The antibody studied here covers a tryptophan-rich loop, a helix and the N-terminal segment of a zinc-finger domain-containing protein from Pseudonocardiaceae. This surface mixes aromatic rings, charged side chains and backbone groups available for hydrogen bonding.

Target sequence: MGPFRWQQAEGRRHAYHVEKTATPHPGIAFAALCGAEVTPEERDFIELSGWWHDPTCWSCDREWRVRAGFPDHDIPPLPKA

Starting antibody Fv: VH: QVQLQQPGTDLVKPGASVKLSCKASGYIADDTSFHWVKQRPGQGLEWIGNIIPLSDKVNQNEKFKNKATLTVDKSSSTAYMHLSSLTSEDSAVYYCAIGLGQYIYWGQGTTLTVSS VL: DIVMTQSQKFMSTSVGDRVSVTCKASQNVGKSLAWYQQKPGQSPKALIYSASYRLSGVPDRFTGSGSGTDFTLTISDVQSEDLTEYFCEQSNQNPPTFGGGTKLEIK

The predicted pose of the binder on its target:
């Protein structure tokens, strides 16, 4: 199991590294793998068994796959304009 | 490529039990969960529950509390659903699925037939 | 449990038309609503989540709208491969629940 987790914040699902980021808490900013600093709210910690609360941050997904060592063909390309 | 492998069919007698499997191949996230969904012909989809391999945490629809038991083998990345006391109401296609990043991956489903 | 109602089980349309599939929740689900497509003999495929966010690889002729209790999946310029079944799903509270489905058929 790798050291990455996902957290909803500011309308997106963001990834972070557990050893480099304190456990996310409502009202406290954390650094996401995409480079953004995002602050979750209370609603972002509601445990739902559905697929998505918010859209996935594309940059976090890509960066997560790069750092986790996915083969090049499984790494999403950069978004087009 | 991330893929979910499920057996295509299973035929069982009423009153028996069955253990359905879902093997993930490829990379998965640490907090990935395996979801199970039931589909009967003409009745749409019902969420059974999920299991998170990292913590063995299970969330389950109360409707299936006494019917389905979810487990996972972390070493083989295989999720299992045990269905007990089978009746004709349990005849359905059972899907497993996972979300990884911005994608959702579905197994092809196992068609379970409960018939005497 | 939150009941998701798709009032039309069948809808007739033609290639090139614009069609709207509706979904009603028995209580407020905010924007926690997804749309799925399912072709015969295949697993469901997610199209839209968070009411209006299109998943990667989904054609832009598919659009989702609504919030609260009333939701719509609109298909503009219907293609022959779109003539299949669509389901909504709420994930606002456990258990997630699905609509009964709407089949699009050739007129």
């Amino acid at each position: 199991m790798g050291p990455f987790r996902w957290q909803q914040a500011e309308g997106r699902r963001h990834a972070y590294h557990v050893e480099k980021t304190a456990t996310p808490h409502p009202g406290i900013a954390f650094a996401a793998l995409c480079g953004a600093e995002v602050t979750p709210e209370e609603r972002d910690f509601i445990e739902l068994s559905g697929w998505w609360h918010d859209p996935t941050c594309w940059s976090c997904d890509r960066e997560w796959r790069v750092r986790a060592g996915f083969p090049d063909h499984d790494i999403p390309p950069l978004p087009k304009a | 490529q991330v893929q979910l492998q499920q057996p295509g069919t299973d035929l069982v007698k009423p009153g028996a039990s069955v253990k359905l499997s879902c093997k993930a191949s490829g990379y998965i996230a640490d907090d990935t969960s395996f979801h199970w969904v039931k589909q009967r012909p003409g009745q749409g989809l019902e969420w059974i529950g999920n299991i998170i391999p990292l913590s063995d945490k299970v969330n389950q629809n109360e409707k299936f509390k006494n019917k389905a038991t979810l487990t996972v083998d972390k070493s083989s990345s295989t999720a299992y659903m045990h269905l007990s006391s089978l009746t004709s109401e349990d005849s359905a296609v059972y899907y497993c699925a996972i979300g990884l990043g911005q994608y959702i991956y579905w197994g092809q489903g196992t068609t379970l037939t409960v018939s005497s | 449990d939150i009941v998701m109602t798709q009032s039309q089980k069948f809808m007739s349309t033609s290639v090139g038309d614009r069609v709207s599939v509706t979904c009603k929740a028995s209580q407020n689900v905010g924007k926690s609503l997804a749309w799925y497509q399912q072709k015969p003999g295949q697993s469901p495929k997610a199209l839209i989540y968070s009411a209006s966010y299109r998943l990667s690889g989904v054609p832009d002729r598919f659009t989702g709208s609504g919030s609260g209790t009333d939701f719509t999946l609109t298909i503009s310029d219907v293609q022959s491969e779109d003539l299949t079944e669509y389901f909504c799903e709420q994930s606002n509270q456990n258990p997630p629940t699905f609509g009964g489905g709407t089949k699009l058929e050739i007129k």

All structures and outcomes here are computed predictions, untested by experiment. Each mutant is built on and compared with the reference, the best design so far. Numbering is sequential along each chain, and residues not labelled heavy-chain or light-chain belong to the target.

We begin with heavy-chain Q102R+Y103Q in CDR-H3. The glutamine lies against Thr56 and Trp58 and hydrogen-bonds to Asp61, while the tyrosine rests on Arg65. Under these substitutions, predicted binding is worse. No reliable pose emerges, but losing an aromatic partner for Arg65 or adding positive charge nearby could be responsible.

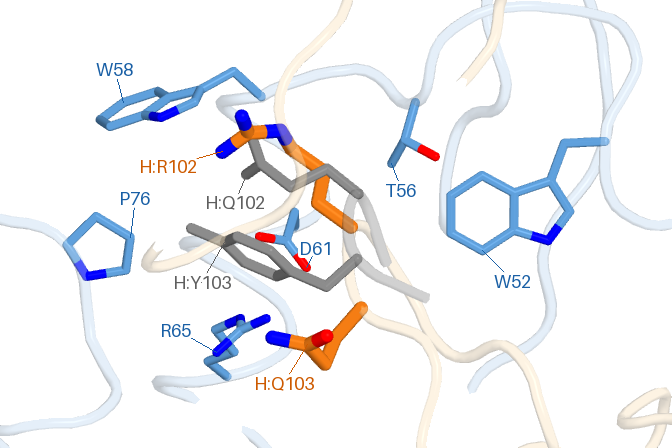
Heavy-chain Q102R+Y103Q near Thr56, Asp61 and Arg65, with old side chains gray, new ones orange and target residues blue. Only one of the repeated predictions is pictured each time, with dashes for its possible hydrogen bonds; some don't hold up in repeat predictions, and the text doesn't count them.

Heavy-chain L100D replaces a leucine that packs against Trp64 and whose backbone hydrogen-bonds to Arg65. When it is applied, contact with the target should weaken greatly. The pose is uncertain, though a carboxylate is probably a poor substitute for a hydrophobic group against an indole ring.

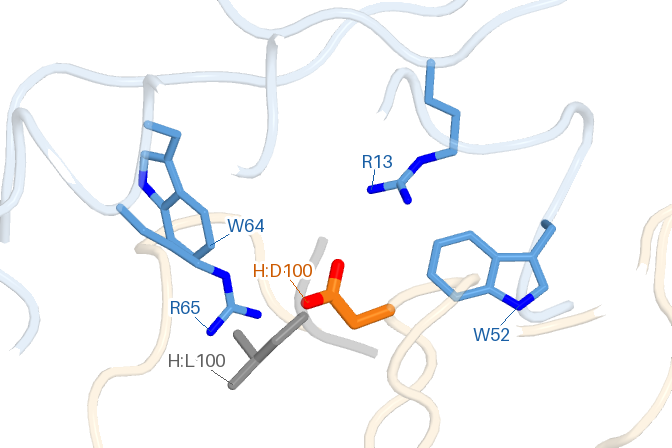
Heavy-chain L100D laid onto the earlier pose, near Trp64 and Arg65.

In heavy-chain D31N+G99A, the aspartate touches Arg5 and bonds to the Trp6 backbone, and the glycine grazes Trp51 and Trp52. Predicted recognition about equals that of the reference, which stays. Asparagine keeps both contacts, suggesting that the charge is dispensable. Alanine reaches Trp52, while small gains and losses elsewhere may cancel.

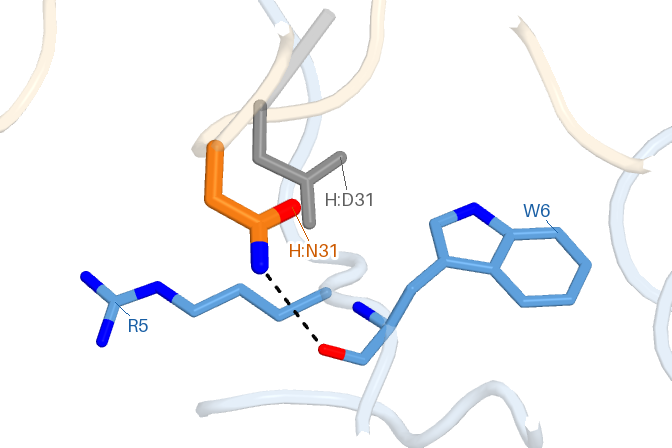
Heavy-chain D31N beside Arg5 and Trp6.

Heavy-chain L54V+I98M+L100I comes with light-chain Y53F. The original residues meet Arg5, Trp51 (marginally), Trp64 and Arg65, and Pro55, respectively. The model suggests that this mutant binds less strongly than the reference. The substitutions are conservative, and without a dependable pose the loss remains unexplained.

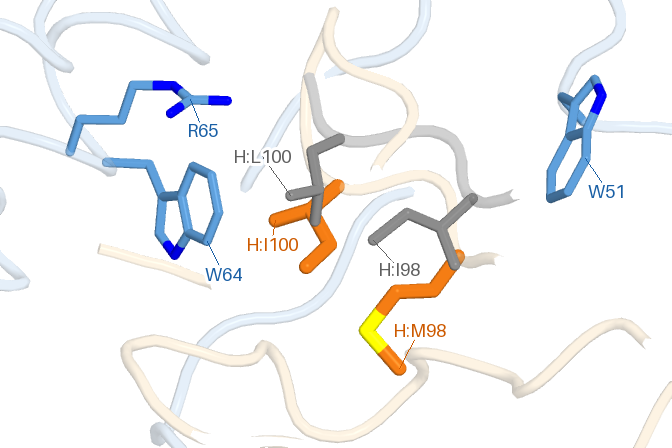
Heavy-chain I98M+L100I with Trp51, Trp64 and Arg65.

Now take heavy-chain D30S+G101T+Y103L with light-chain Y49W. The aspartate forms a salt bridge with Arg5, the glycine's backbone bonds to Arg13 and Thr56, and the tyrosines lie on Arg65 and on Trp52 and Pro55, respectively. So edited, the binder is expected to bind far less strongly. No trustworthy pose is found; crowding and the removal of a salt bridge are both plausible causes.

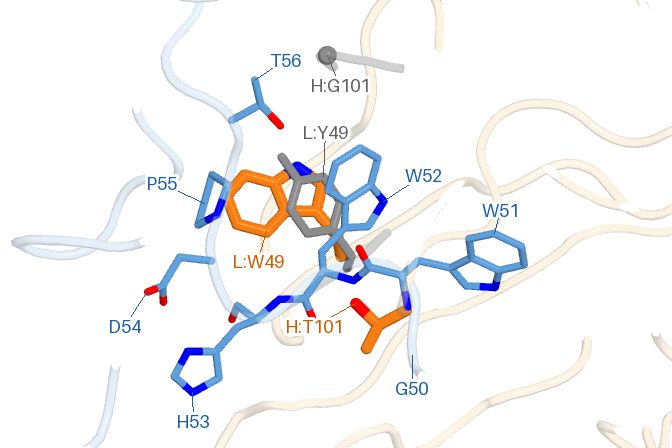
Heavy-chain G101T and light-chain Y49W laid onto the earlier pose, by Trp52, Pro55 and Thr56.

Heavy-chain Y27F+Y105M alters two tyrosines, the first against Phe70 and the second just brushing Arg65. The pair makes predicted binding much weaker. With the pose unresolved, we cannot tell whether the missing hydroxyl or the missing ring matters more.

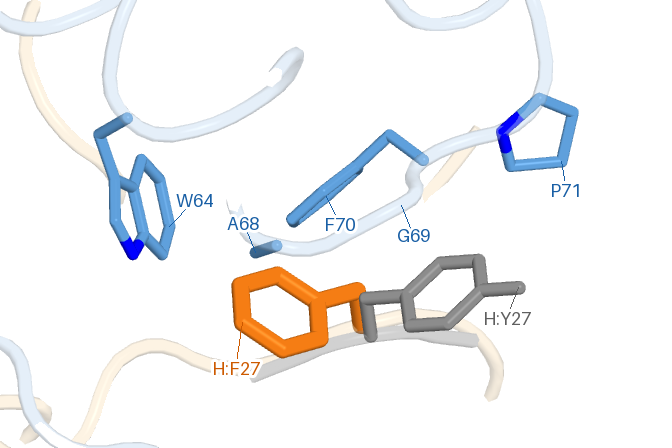
Heavy-chain Y27F laid onto the earlier pose, near Ala68, Gly69 and Phe70.

Heavy-chain D30F is paired with light-chain P96R. The aspartate contacts Met1, Gly2 and Arg5, and the proline sits at the edge of Ser49 and Gly50. Under this pair, modelled binding is far worse. The complex cannot be placed confidently. Phenylalanine cannot form the salt bridge, and arginine may be too large for the proline's niche.

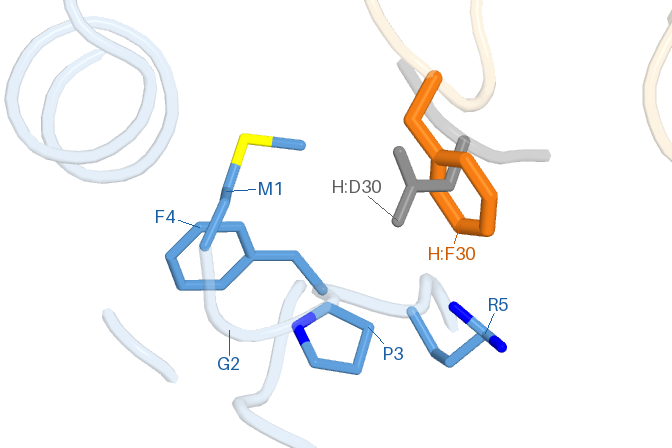
Heavy-chain D30F beside Met1, Gly2 and Arg5.

Heavy-chain S33E+H35R changes a serine with no consistent target contact and a histidine that touches Trp51 and bonds to the Ser49 backbone. When these are applied, contact should strengthen, and the mutant becomes the reference. Arginine keeps the packing against Trp51, while glutamate only skims Gly50. A cation–π interaction with the indole might help, although the contacts do not clearly explain the gain.

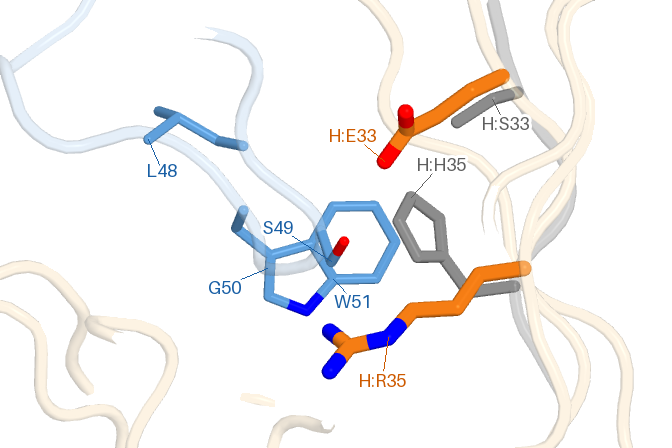
Heavy-chain S33E+H35R near Ser49, Gly50 and Trp51.

Heavy-chain A29P+I52N+G99R is combined with light-chain L55K. The alanine touches Trp64, the isoleucine has no steady partner, the glycine grazes Trp51 and Trp52, and the leucine meets Trp52. Predicted recognition is greatly improved, and all four substitutions are carried forward.

Proline now contacts Met1, Trp64 and Phe70. Arginine packs on Trp51 and bonds to its backbone, despite lying against the like-charged Arg13. Lysine retains Trp52, and asparagine makes no steady contact. Heavy-chain Tyr27 gains a bond to the Ala68 backbone and heavy-chain Glu33 one to Trp51, while heavy-chain Asp30 and Asp31 let go of Arg5. Broader coverage of the aromatic residues probably outweighs those losses, but no single substitution can be credited.

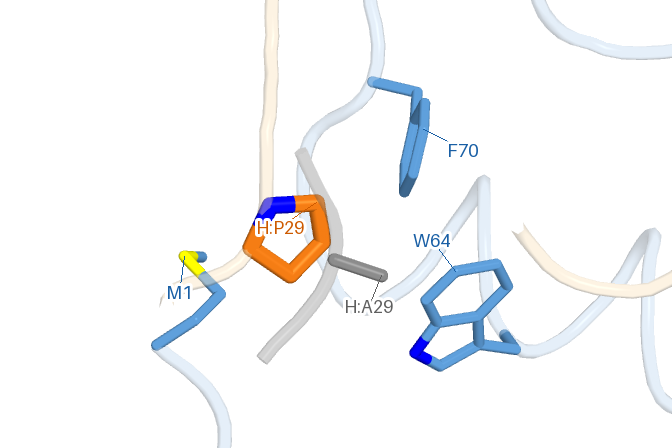
Heavy-chain A29P with Met1, Trp64 and Phe70, the old binder laid onto the new pose.

Next comes heavy-chain L54M+R99K with light-chain Y49F+S91G. The leucine grazes Arg5, the arginine touches Arg13 and Trp51, the tyrosine covers Trp52 and Pro55, and the serine contacts Gly50 and Trp52. This mutant seems, in the model, to bind about as strongly as the reference, which is retained. Lysine bonds to Thr56 and the backbones of Trp51 and Trp52, and methionine reaches Met1. These contacts may offset the light chain's losses, as phenylalanine shifts to His53 and glycine gives up Trp52.

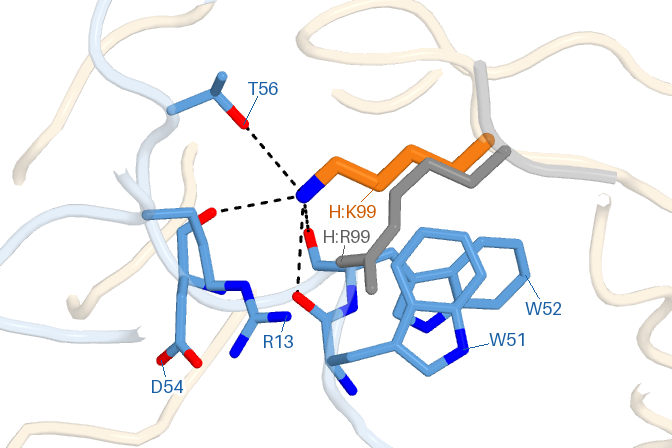
Heavy-chain R99K among Arg13, Trp51, Trp52 and Thr56.

Heavy-chain N59Y+R99Q is joined by light-chain Y49F+N94D. The arginine and tyrosine start as above; the heavy-chain asparagine bonds to Glu47, and the light-chain one to the backbones of Glu47 and Ser49. So edited, the binder should bind about as strongly, and the reference stands. The new tyrosine keeps the Glu47 bond, aspartate keeps the Ser49 bond, and phenylalanine only brushes Trp52. Glutamine engages Trp51 and Trp52, suggesting that heavy-chain position 99 need not be charged.

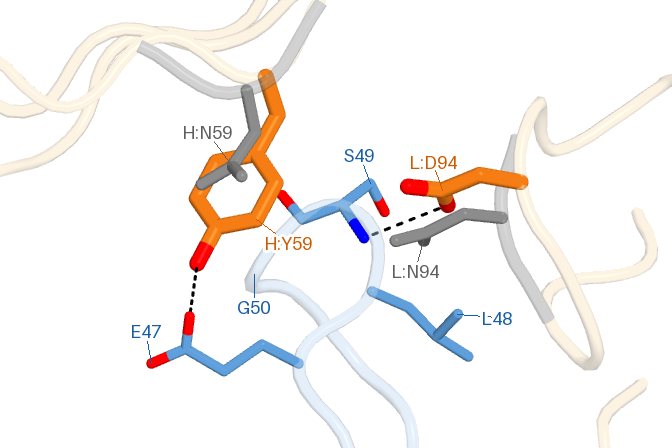
Heavy-chain N59Y and light-chain N94D around Glu47, Leu48 and Ser49.

Heavy-chain I98L exchanges an isoleucine that scarcely reaches Trp51 for its isomer. It makes predicted binding stronger and enters the reference. Leucine is equally peripheral, so the effect is probably indirect, perhaps through the seating of CDR-H3. Heavy-chain Tyr27 gains packing on Ala68 and heavy-chain Leu54 on Met1 and Arg5, although CDR-H3 loses bonds to Trp51 and Asp61.

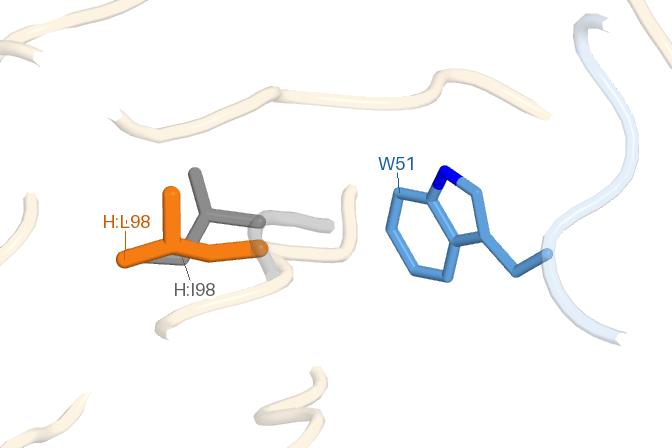
Heavy-chain I98L next to Trp51.

Heavy-chain L98I+Y103R, with light-chain S91R+N94S, reverses that substitution and adds three. The leucine grazes Trp51, the tyrosine rests on Arg65 and Pro76, the serine contacts Gly50 and Trp52, and the asparagine holds Glu47 through Ser49. Under these changes, predicted binding is far worse. The light-chain arginine keeps Trp52, but the heavy-chain arginine faces Arg65 and the new serine makes no lasting contact. Repulsion and lost hydrogen bonds likely add to the cost of the reversal.

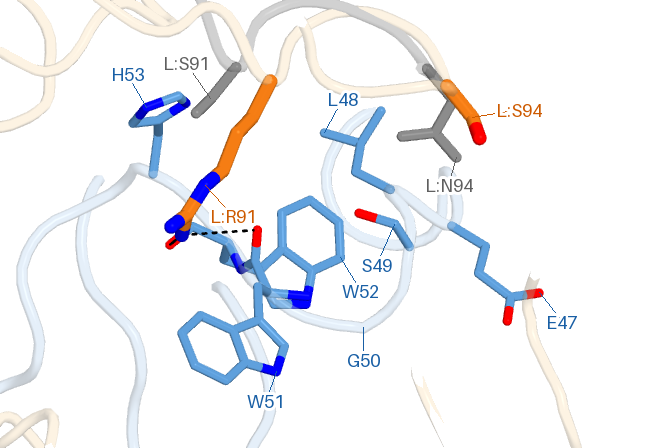
Light-chain S91R+N94S along the target loop from Glu47 to His53.

Heavy-chain D56G replaces a CDR-H2 aspartate that has no stable target contact. When it is applied, binding should weaken sharply. Glycine makes no steady contact either, and heavy-chain Leu54 loses Arg5. The contacts explain little of so large a drop; added flexibility may unsettle the loop.

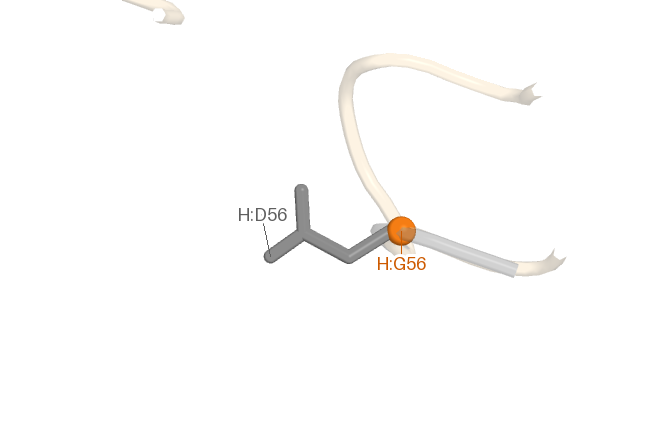
Heavy-chain D56G, with no target residue close enough to be drawn.

In heavy-chain N59S+G101A, the asparagine bonds to Glu47 and the glycine's backbone to Arg13. Predicted recognition is poorer than in the reference. Serine switches to Ser49, and alanine presses against Trp6, Asp61 and Trp64, while heavy-chain Tyr27 loses Ala68 and Gly69. The added methyl may displace the binder, though the lost Glu47 bond could also matter.

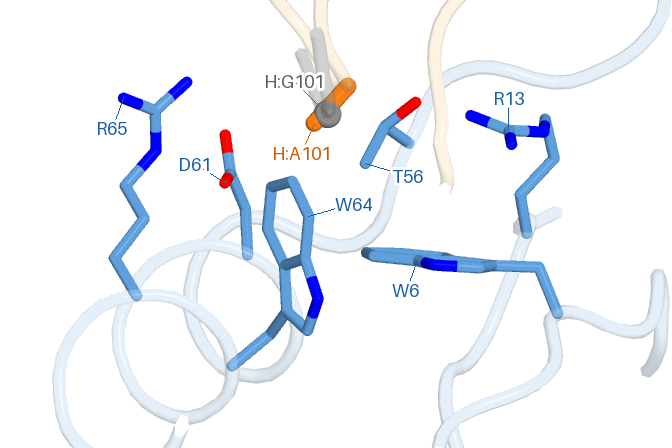
Heavy-chain G101A among Trp6, Arg13, Asp61 and Trp64.

The best design therefore carries heavy-chain A29P+S33E+H35R+I52N+I98L+G99R and light-chain L55K. It is predicted to bind far better than the starting antibody, with a confidently modelled interface.

Final sequence: VH: QVQLQQPGTDLVKPGASVKLSCKASGYIPDDTEFRWVKQRPGQGLEWIGNINPLSDKVNQNEKFKNKATLTVDKSSSTAYMHLSSLTSEDSAVYYCALRLGQYIYWGQGTTLTVSS VL: DIVMTQSQKFMSTSVGDRVSVTCKASQNVGKSLAWYQQKPGQSPKALIYSASYRKSGVPDRFTGSGSGTDFTLTISDVQSEDLTEYFCEQSNQNPPTFGGGTKLEIK

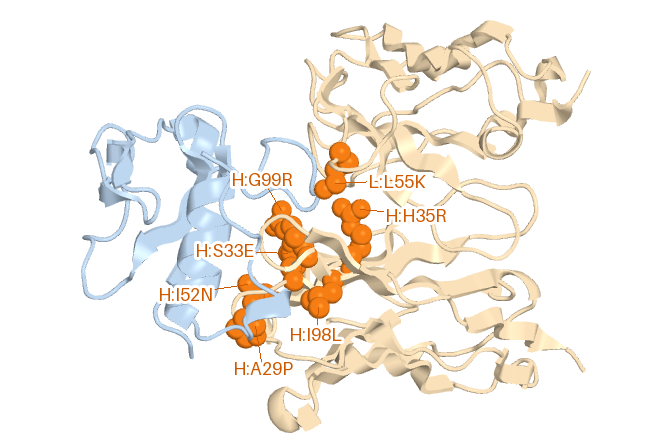
The final complex, with the target pale blue, the binder pale orange and side chains that differ from the start as orange spheres.

The predictions favor a binder that surrounds Trp51 and Trp52. Heavy-chain Glu33, Arg35 and Arg99 supply long polar side chains at Trp51, with lysine or glutamine also tolerated at heavy-chain position 99 in the combinations tried. Light-chain Tyr36, Tyr49, Lys55 and Ser91 help enclose Trp52. Around Trp64 and Phe70, the model favors nonpolar packing from heavy-chain Tyr27, Pro29 and Leu100. Arg65 appears to suit the ring of heavy-chain Tyr103, and Glu47 through Ser49 suit hydrogen-bonding partners such as heavy-chain Asn59 and light-chain Asn94.

Single substitutions give the clearest guidance: in the heavy chain, the predictions prefer leucine to isoleucine at 98 and disfavor aspartate at 100 and glycine at 56. More tentatively, since the evidence comes from combined substitutions, they argue against replacing heavy-chain Asp30, enlarging heavy-chain Gly101 or placing a positive charge opposite Arg65.